The target is a putative phage repressor from Enterobacteriaceae.

Target sequence: MVQAGAWKEVGYSEVDLSTAETYPCPVPCGEMTYILRVIGDSMIDEYRPGDMIFVDPEVPACHGDDVIALMHDTGETTFKRLIEDGTQRYLKALNPNWPEPYIKINGNCSIIGTVIFSGKPRRYKIKA

Starting minibinder sequence: MRSEDVFEFDLEQIVASLRGMTPEKLERMRALFTRLLREEGNDPDEIYRRLDAAFDELIRRVQ

Every structure and binding outcome here comes from computational prediction, and nothing has been measured.

What does M29->L, in the binder's second helix, do to the starting design?

Predicted affinity is lower, so the starting design remains the reference, the best design so far and the basis for the next candidate. Leucine rests against the target's M32 and P57 just as methionine does, and the binder's K25 and E40 even gain contacts with target M32 and C109, respectively. The contacts do not explain the drop, though the longer, more flexible methionine may fit this spot better.

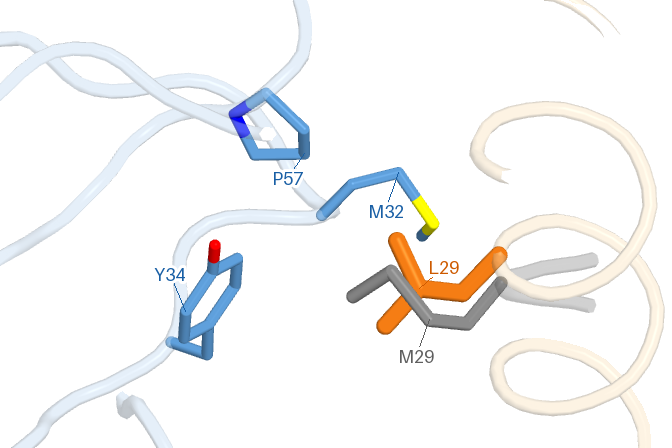
M29->L is shown with the old side chain in gray, the new one in orange, and target residues M32, Y34 and P57 in blue. Here and below, any dashes link polar atoms that lie close in one sampled model; the text counts only contacts that most of the models share.

How does D43->P fare in the loop between the binder's second and third helices?

This candidate has higher predicted affinity and becomes the reference. The aspartate has no lasting contact with the target, whereas proline lies against the target's H72. Proline also restricts the backbone, so it plausibly helps both by offering the histidine a nonpolar surface and by steadying the loop.

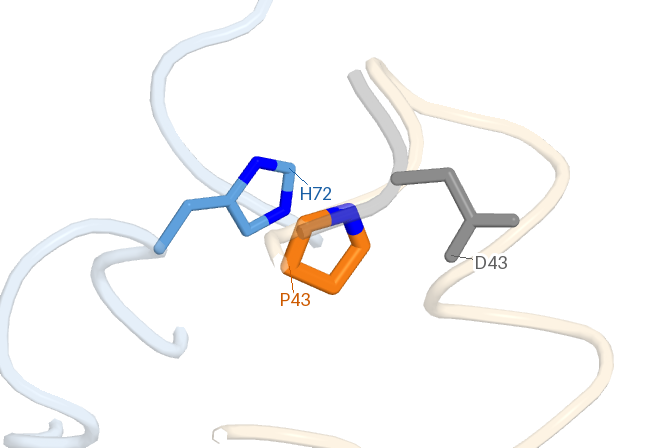
D43->P is shown beside target residue H72.

With P43 in place, what comes of E40->W, earlier in the same binder loop?

Predicted affinity is about the same, and the substitution is not kept. Glutamate forms a salt bridge with the target's R89, makes a backbone hydrogen bond to its H72 and touches its S110. Tryptophan replaces the polar bonds with packing against target R89, I105, S110 and I111, while binder S17 gains a backbone hydrogen bond with target A6. The new contacts may roughly repay the lost ones.

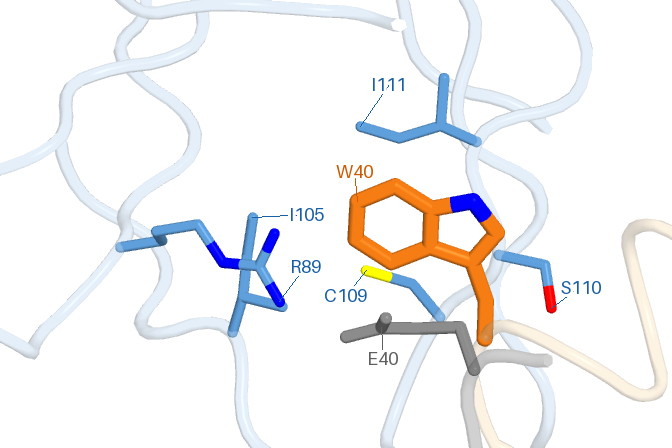
E40->W is shown with target residues R89, I105, C109, S110 and I111.

What happens with R28->N in the binder's second helix?

There is little change in predicted affinity, and the reference keeps R28. The short, neutral asparagine gives up arginine's salt bridge with target E31 but still leans on target M32. That charge pair seems to add little, as is common for salt bridges that compete with water.

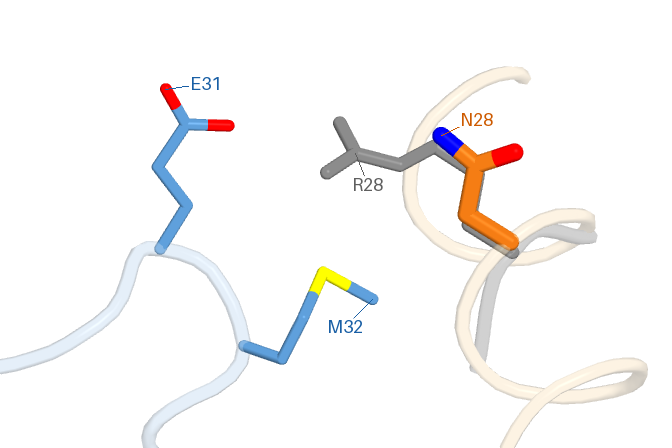
R28->N appears next to the target's E31 and M32.

What is the effect of P44->D, next to the binder's new proline?

Predicted affinity holds about level, so P44 stays. In the reference this proline also touches the target's H72, and aspartate makes no persistent contact in its place. The contact appears dispensable, perhaps because the binder's P43 and I47 lie against the same histidine.

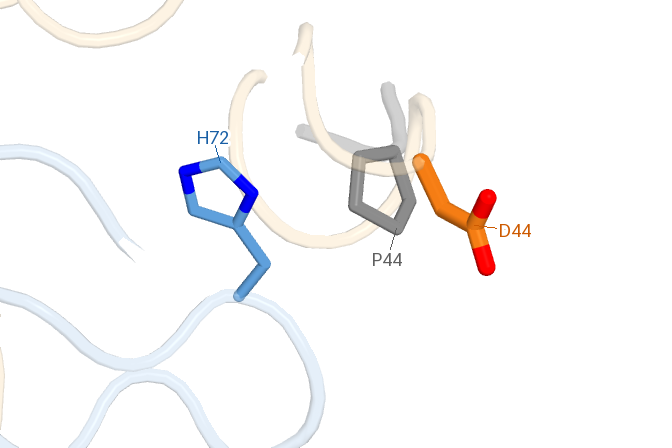
P44->D is drawn with the target's H72.

How does S17->L, in the binder's first helix, compare with the reference?

The two are about equal in predicted affinity, and serine is retained. Serine sits against the target's G5, while leucine only grazes the target's L36. The binder's F7 and I14 also lose their packing against target T77. A larger hydrophobic side chain generally pays off when it can be buried, and this one seems to find little to settle into.

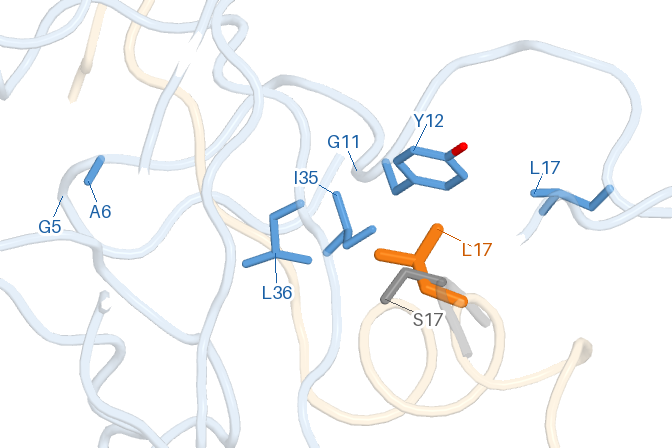
S17->L is shown among target residues including G5, A6, I35 and L36.

What follows from F9->G in the binder's short strand?

Predicted affinity is higher, and this candidate, carrying both G9 and P43, is the new reference. Phenylalanine rests on the target's I39 and hydrogen bonds through its backbone to the target's T77. Glycine keeps only the backbone-to-backbone pairing with T77. Binder E8 also loses its contact with target I39, and binder L37 its hydrogen bond to target S110.

Since contacts are only lost, they do not account for the gain. One possibility is that removing the bulky ring lets the binder's strand lie more comfortably along the target's.

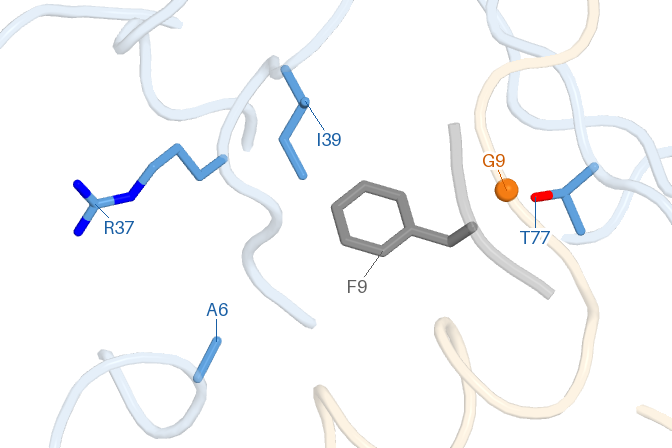
F9->G is shown with target residues A6, R37, I39 and T77.

Where does V6->G, in the loop before the binder's strand, leave the design?

It leaves predicted affinity much as it was, and V6 is kept. Valine only brushes the target's T78 and W98. With glycine the binder shifts on the target and makes backbone hydrogen bonds to target T78 and K80, and binder E8 gains a hydrogen bond to T78 too. These bonds may be offset by the cost of ordering a more flexible loop.

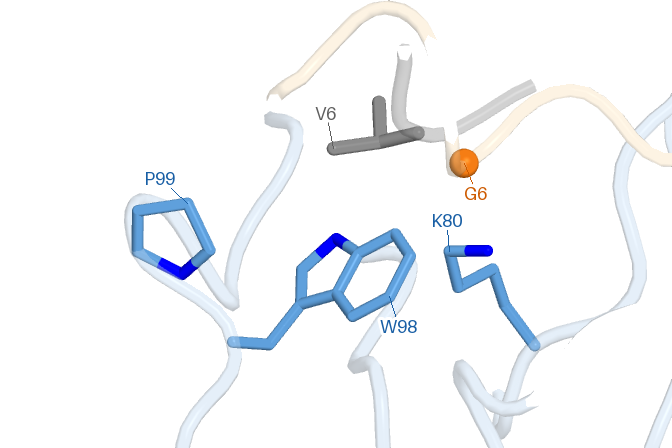
V6->G appears with the target's K80, W98 and P99.

What does E8->N do within the binder's strand?

Predicted affinity hardly moves, and the reference stands. Glutamate hydrogen bonds to the target's S42 and pairs its backbone with the target's T77, whereas asparagine holds no consistent contact. Elsewhere, binder R19 meets target W7 and binder L37 regains its hydrogen bond to target S110. Either these gains compensate, or the bonds made by E8 contribute little.

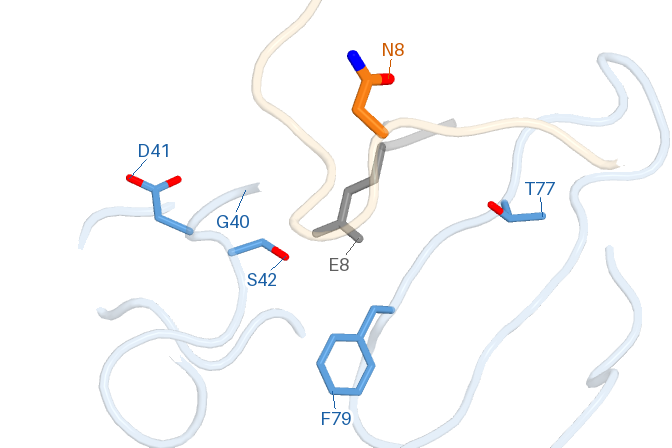
E8->N is shown near target residues G40, D41, S42, T77 and F79.

What happens with P43->D in the binder loop, now that G9 is present?

Restoring the aspartate gives lower predicted affinity, so proline stays. Position 43 no longer engages the target's H72, and the binder shifts, with its E40 and I47 also losing their hold on that histidine. A new contact between binder E8 and target G40 does not make up the difference. Proline is thus favored over aspartate with either phenylalanine or glycine at binder position 9.

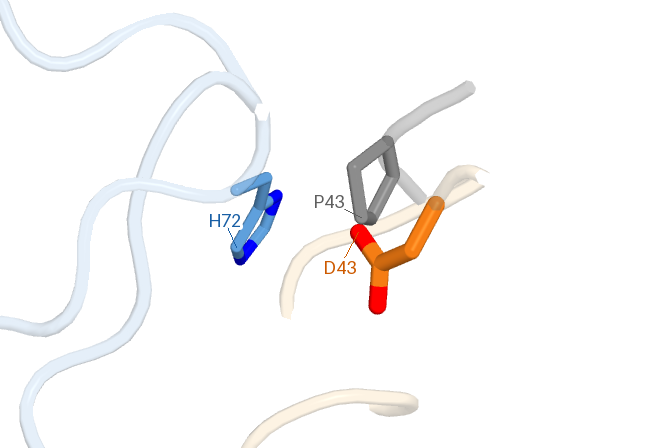
P43->D is shown beside target residue H72.

How does the design respond to V6->K, near the binder's N terminus?

Predicted affinity is essentially unchanged, and lysine is not adopted. The binder's placement shifts, but lysine merely skims the target's W98, much as valine skims W98 and T78. With valine, glycine and lysine all faring alike, this side chain probably contributes little.

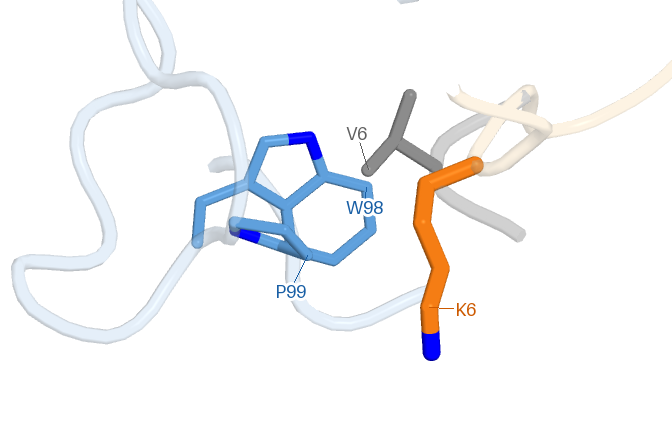
V6->K is drawn with the target's W98 and P99.

What about E40->F, just past the binder's second helix?

This candidate roughly ties the reference in predicted affinity, so E40 remains. Phenylalanine lies against the target's S110 and I111, giving up the salt bridge to target R89 and the hydrogen bond to target H72. The binder repositions, and its E8 gains a hydrogen bond to target T78 and a salt bridge with target K80. As with tryptophan, one set of interactions seems to be traded for another of similar worth.

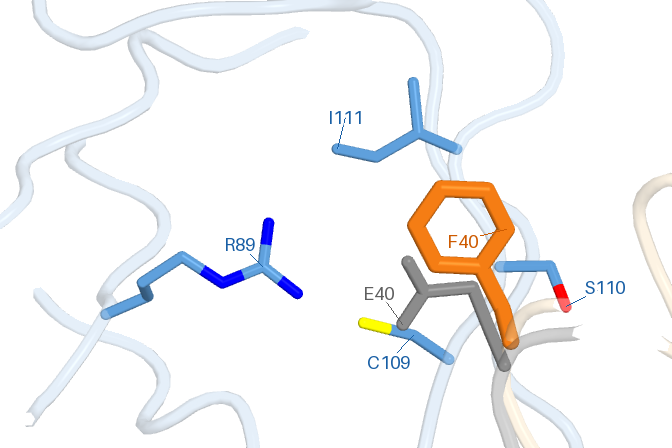
E40->F appears with target residues R89, C109, S110 and I111.

What does I47->K bring to the binder's third helix?

Predicted affinity is far lower, and the reference keeps isoleucine. I47 rests against the target's H72, while lysine reaches to the target's G75 instead. Binder P44 loses contact with H72 as well, and binder I14 with target I112, although the binder's L37 and E40 gain hydrogen bonds to target S110. A plausible reading is that a charged, flexible side chain disturbs nonpolar packing that holds this part of the binder in shape.

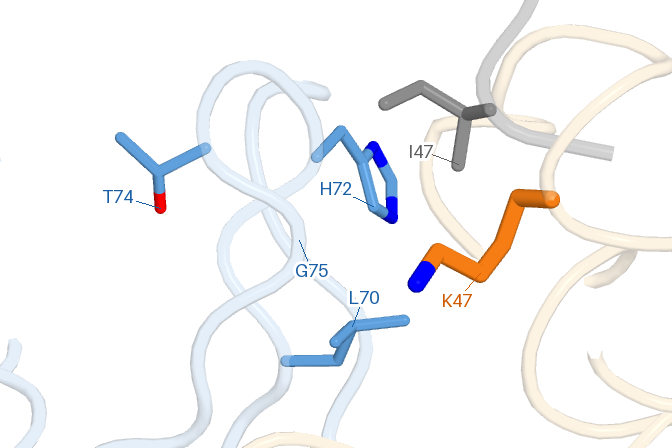
I47->K is shown with target residues L70, H72, T74 and G75.

How does L37->F, in the binder's second helix, turn out?

It makes no clear difference to predicted affinity and is not carried forward. Phenylalanine keeps leucine's contact with the target's L70 and extends to the target's S110 and I112, but binder I47 comes away from target H72. The site apparently has room for a larger hydrophobic group without rewarding it. The result also suggests that losing the H72 contact is not the whole reason for the cost of I47->K.

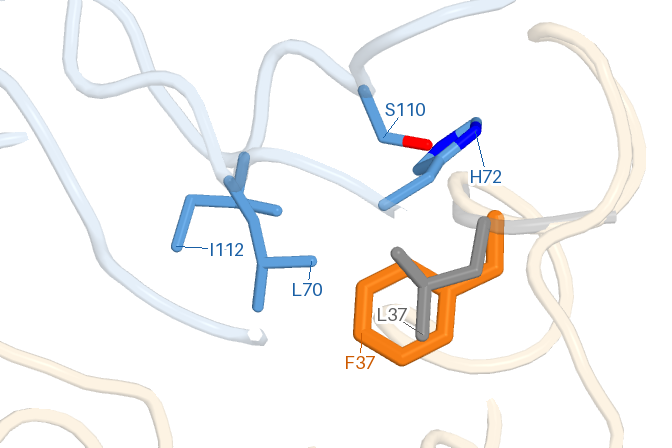
L37->F is drawn among the target's L70, H72, S110 and I112.

What is the result of F7->I, just before the binder's strand?

Predicted affinity stays about where it is, and so F7 is retained. Both side chains lie against the target's E76, with no contacts changing elsewhere. A branched aliphatic group seems to serve this contact as well as an aromatic ring.

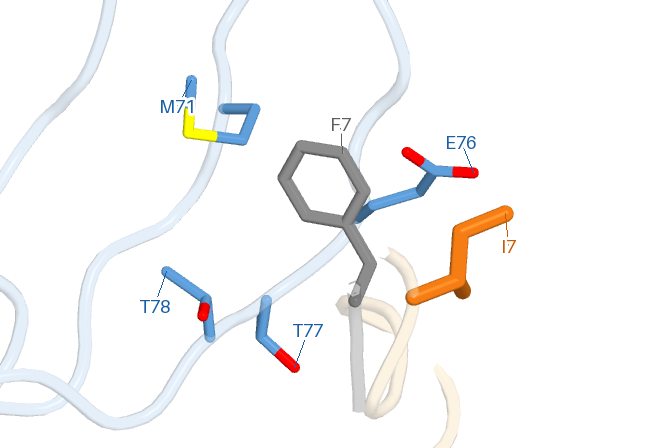
F7->I appears beside target residues M71, E76, T77 and T78.

What comes of L32->S, midway along the binder's second helix?

The candidate has lower predicted affinity and is set aside. Leucine covers P57 and E58 in a target loop, whereas serine makes only glancing contact with E58. Proline rings and the carbon portion of glutamate both offer nonpolar surface, which the small, polar serine is probably unable to cover.

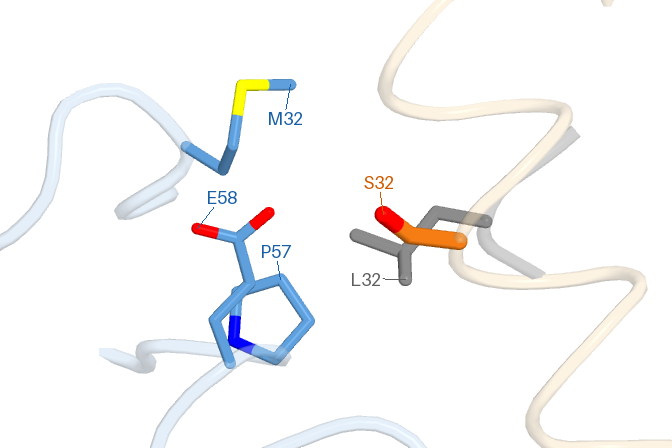
L32->S is shown with the target's M32, P57 and E58.

How does L11->Y fare at the start of the binder's first helix?

Predicted affinity is much lower, and leucine stays. Both residues touch the target's L70 and form a backbone hydrogen bond with the target's G75, and binder E40 even adds a hydrogen bond to target S110. The contacts alone leave so large a drop unexplained. Tyrosine's rigid ring may be too big for the space, or its hydroxyl may lack a partner in nonpolar surroundings.

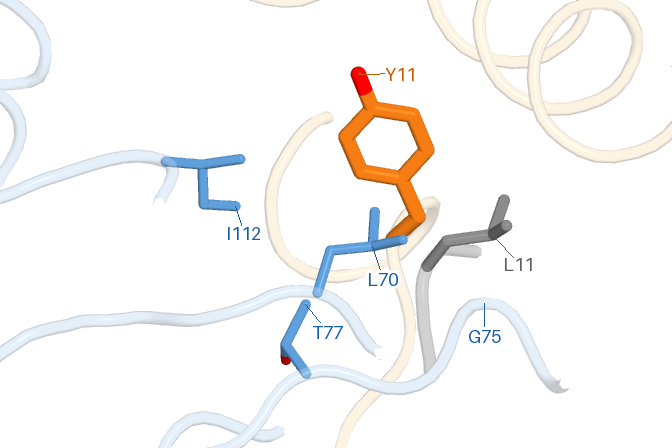
L11->Y is drawn with target residues L70, G75, T77 and I112.

What does F33->V do in the binder's second helix?

With valine, predicted affinity is lower, so the reference is unchanged. Phenylalanine spans the target's Y34 and I112, both on strands, while valine loses Y34 and scarcely reaches I112. Binder I14 also parts from target I112, and binder I47 from target H72. Valine is still hydrophobic, so the loss likely reflects the ring's reach and its support for the surrounding packing.

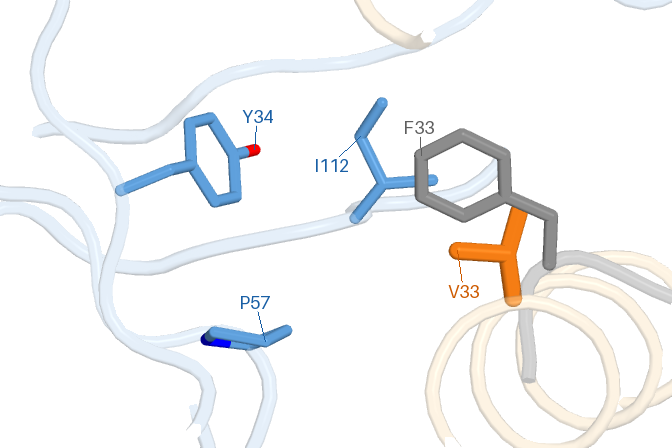
F33->V appears with the target's Y34, P57 and I112.

Which design ranks highest overall?

It is the starting design with D43->P and F9->G. Its predicted affinity is far higher than that of the start, and its interface is modelled with confidence.

Final sequence: MRSEDVFEGDLEQIVASLRGMTPEKLERMRALFTRLLREEGNPPDEIYRRLDAAFDELIRRVQ

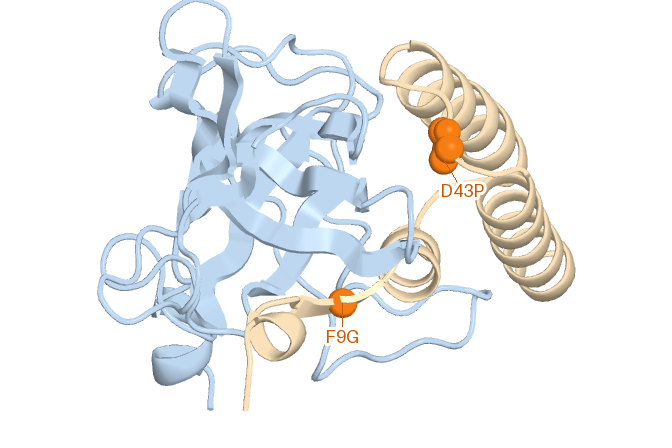
The whole final complex is shown with the target in pale blue, the binder in pale orange, and the substitutions F9->G and D43->P as orange spheres.

What does this target want from a binder?

The predictions favor well-fitted hydrophobic side chains over the target's Y34, L36, L70 and I112 and the neighboring M32 and P57. On the binder, that means leucine rather than tyrosine at 11, methionine rather than leucine at 29, leucine rather than serine at 32, and phenylalanine rather than valine at 33. Position 37 accepts leucine or phenylalanine. The binder's I14, L18 and L36 share this surface in the model, though no candidate tests them.

Beside that patch, the binder's backbone from E8 to L11 hydrogen bonds with the target's G75 and T77, and glycine is favored over phenylalanine at binder position 9. Around the target's H72, the predictions prefer proline at binder position 43 and isoleucine at 47.

Binder positions 6, 7, 8, 17, 28, 40 and 44 tolerate the substitutions tried, and the salt bridges to target E31 and R89 can each be given up with little predicted effect. Extra contacts alone are a poor guide to higher predicted affinity. The choices the predictions most strongly disfavor are lysine at 47 and tyrosine at 11, followed by aspartate at 43, leucine at 29, and the smaller side chains at 32 and 33.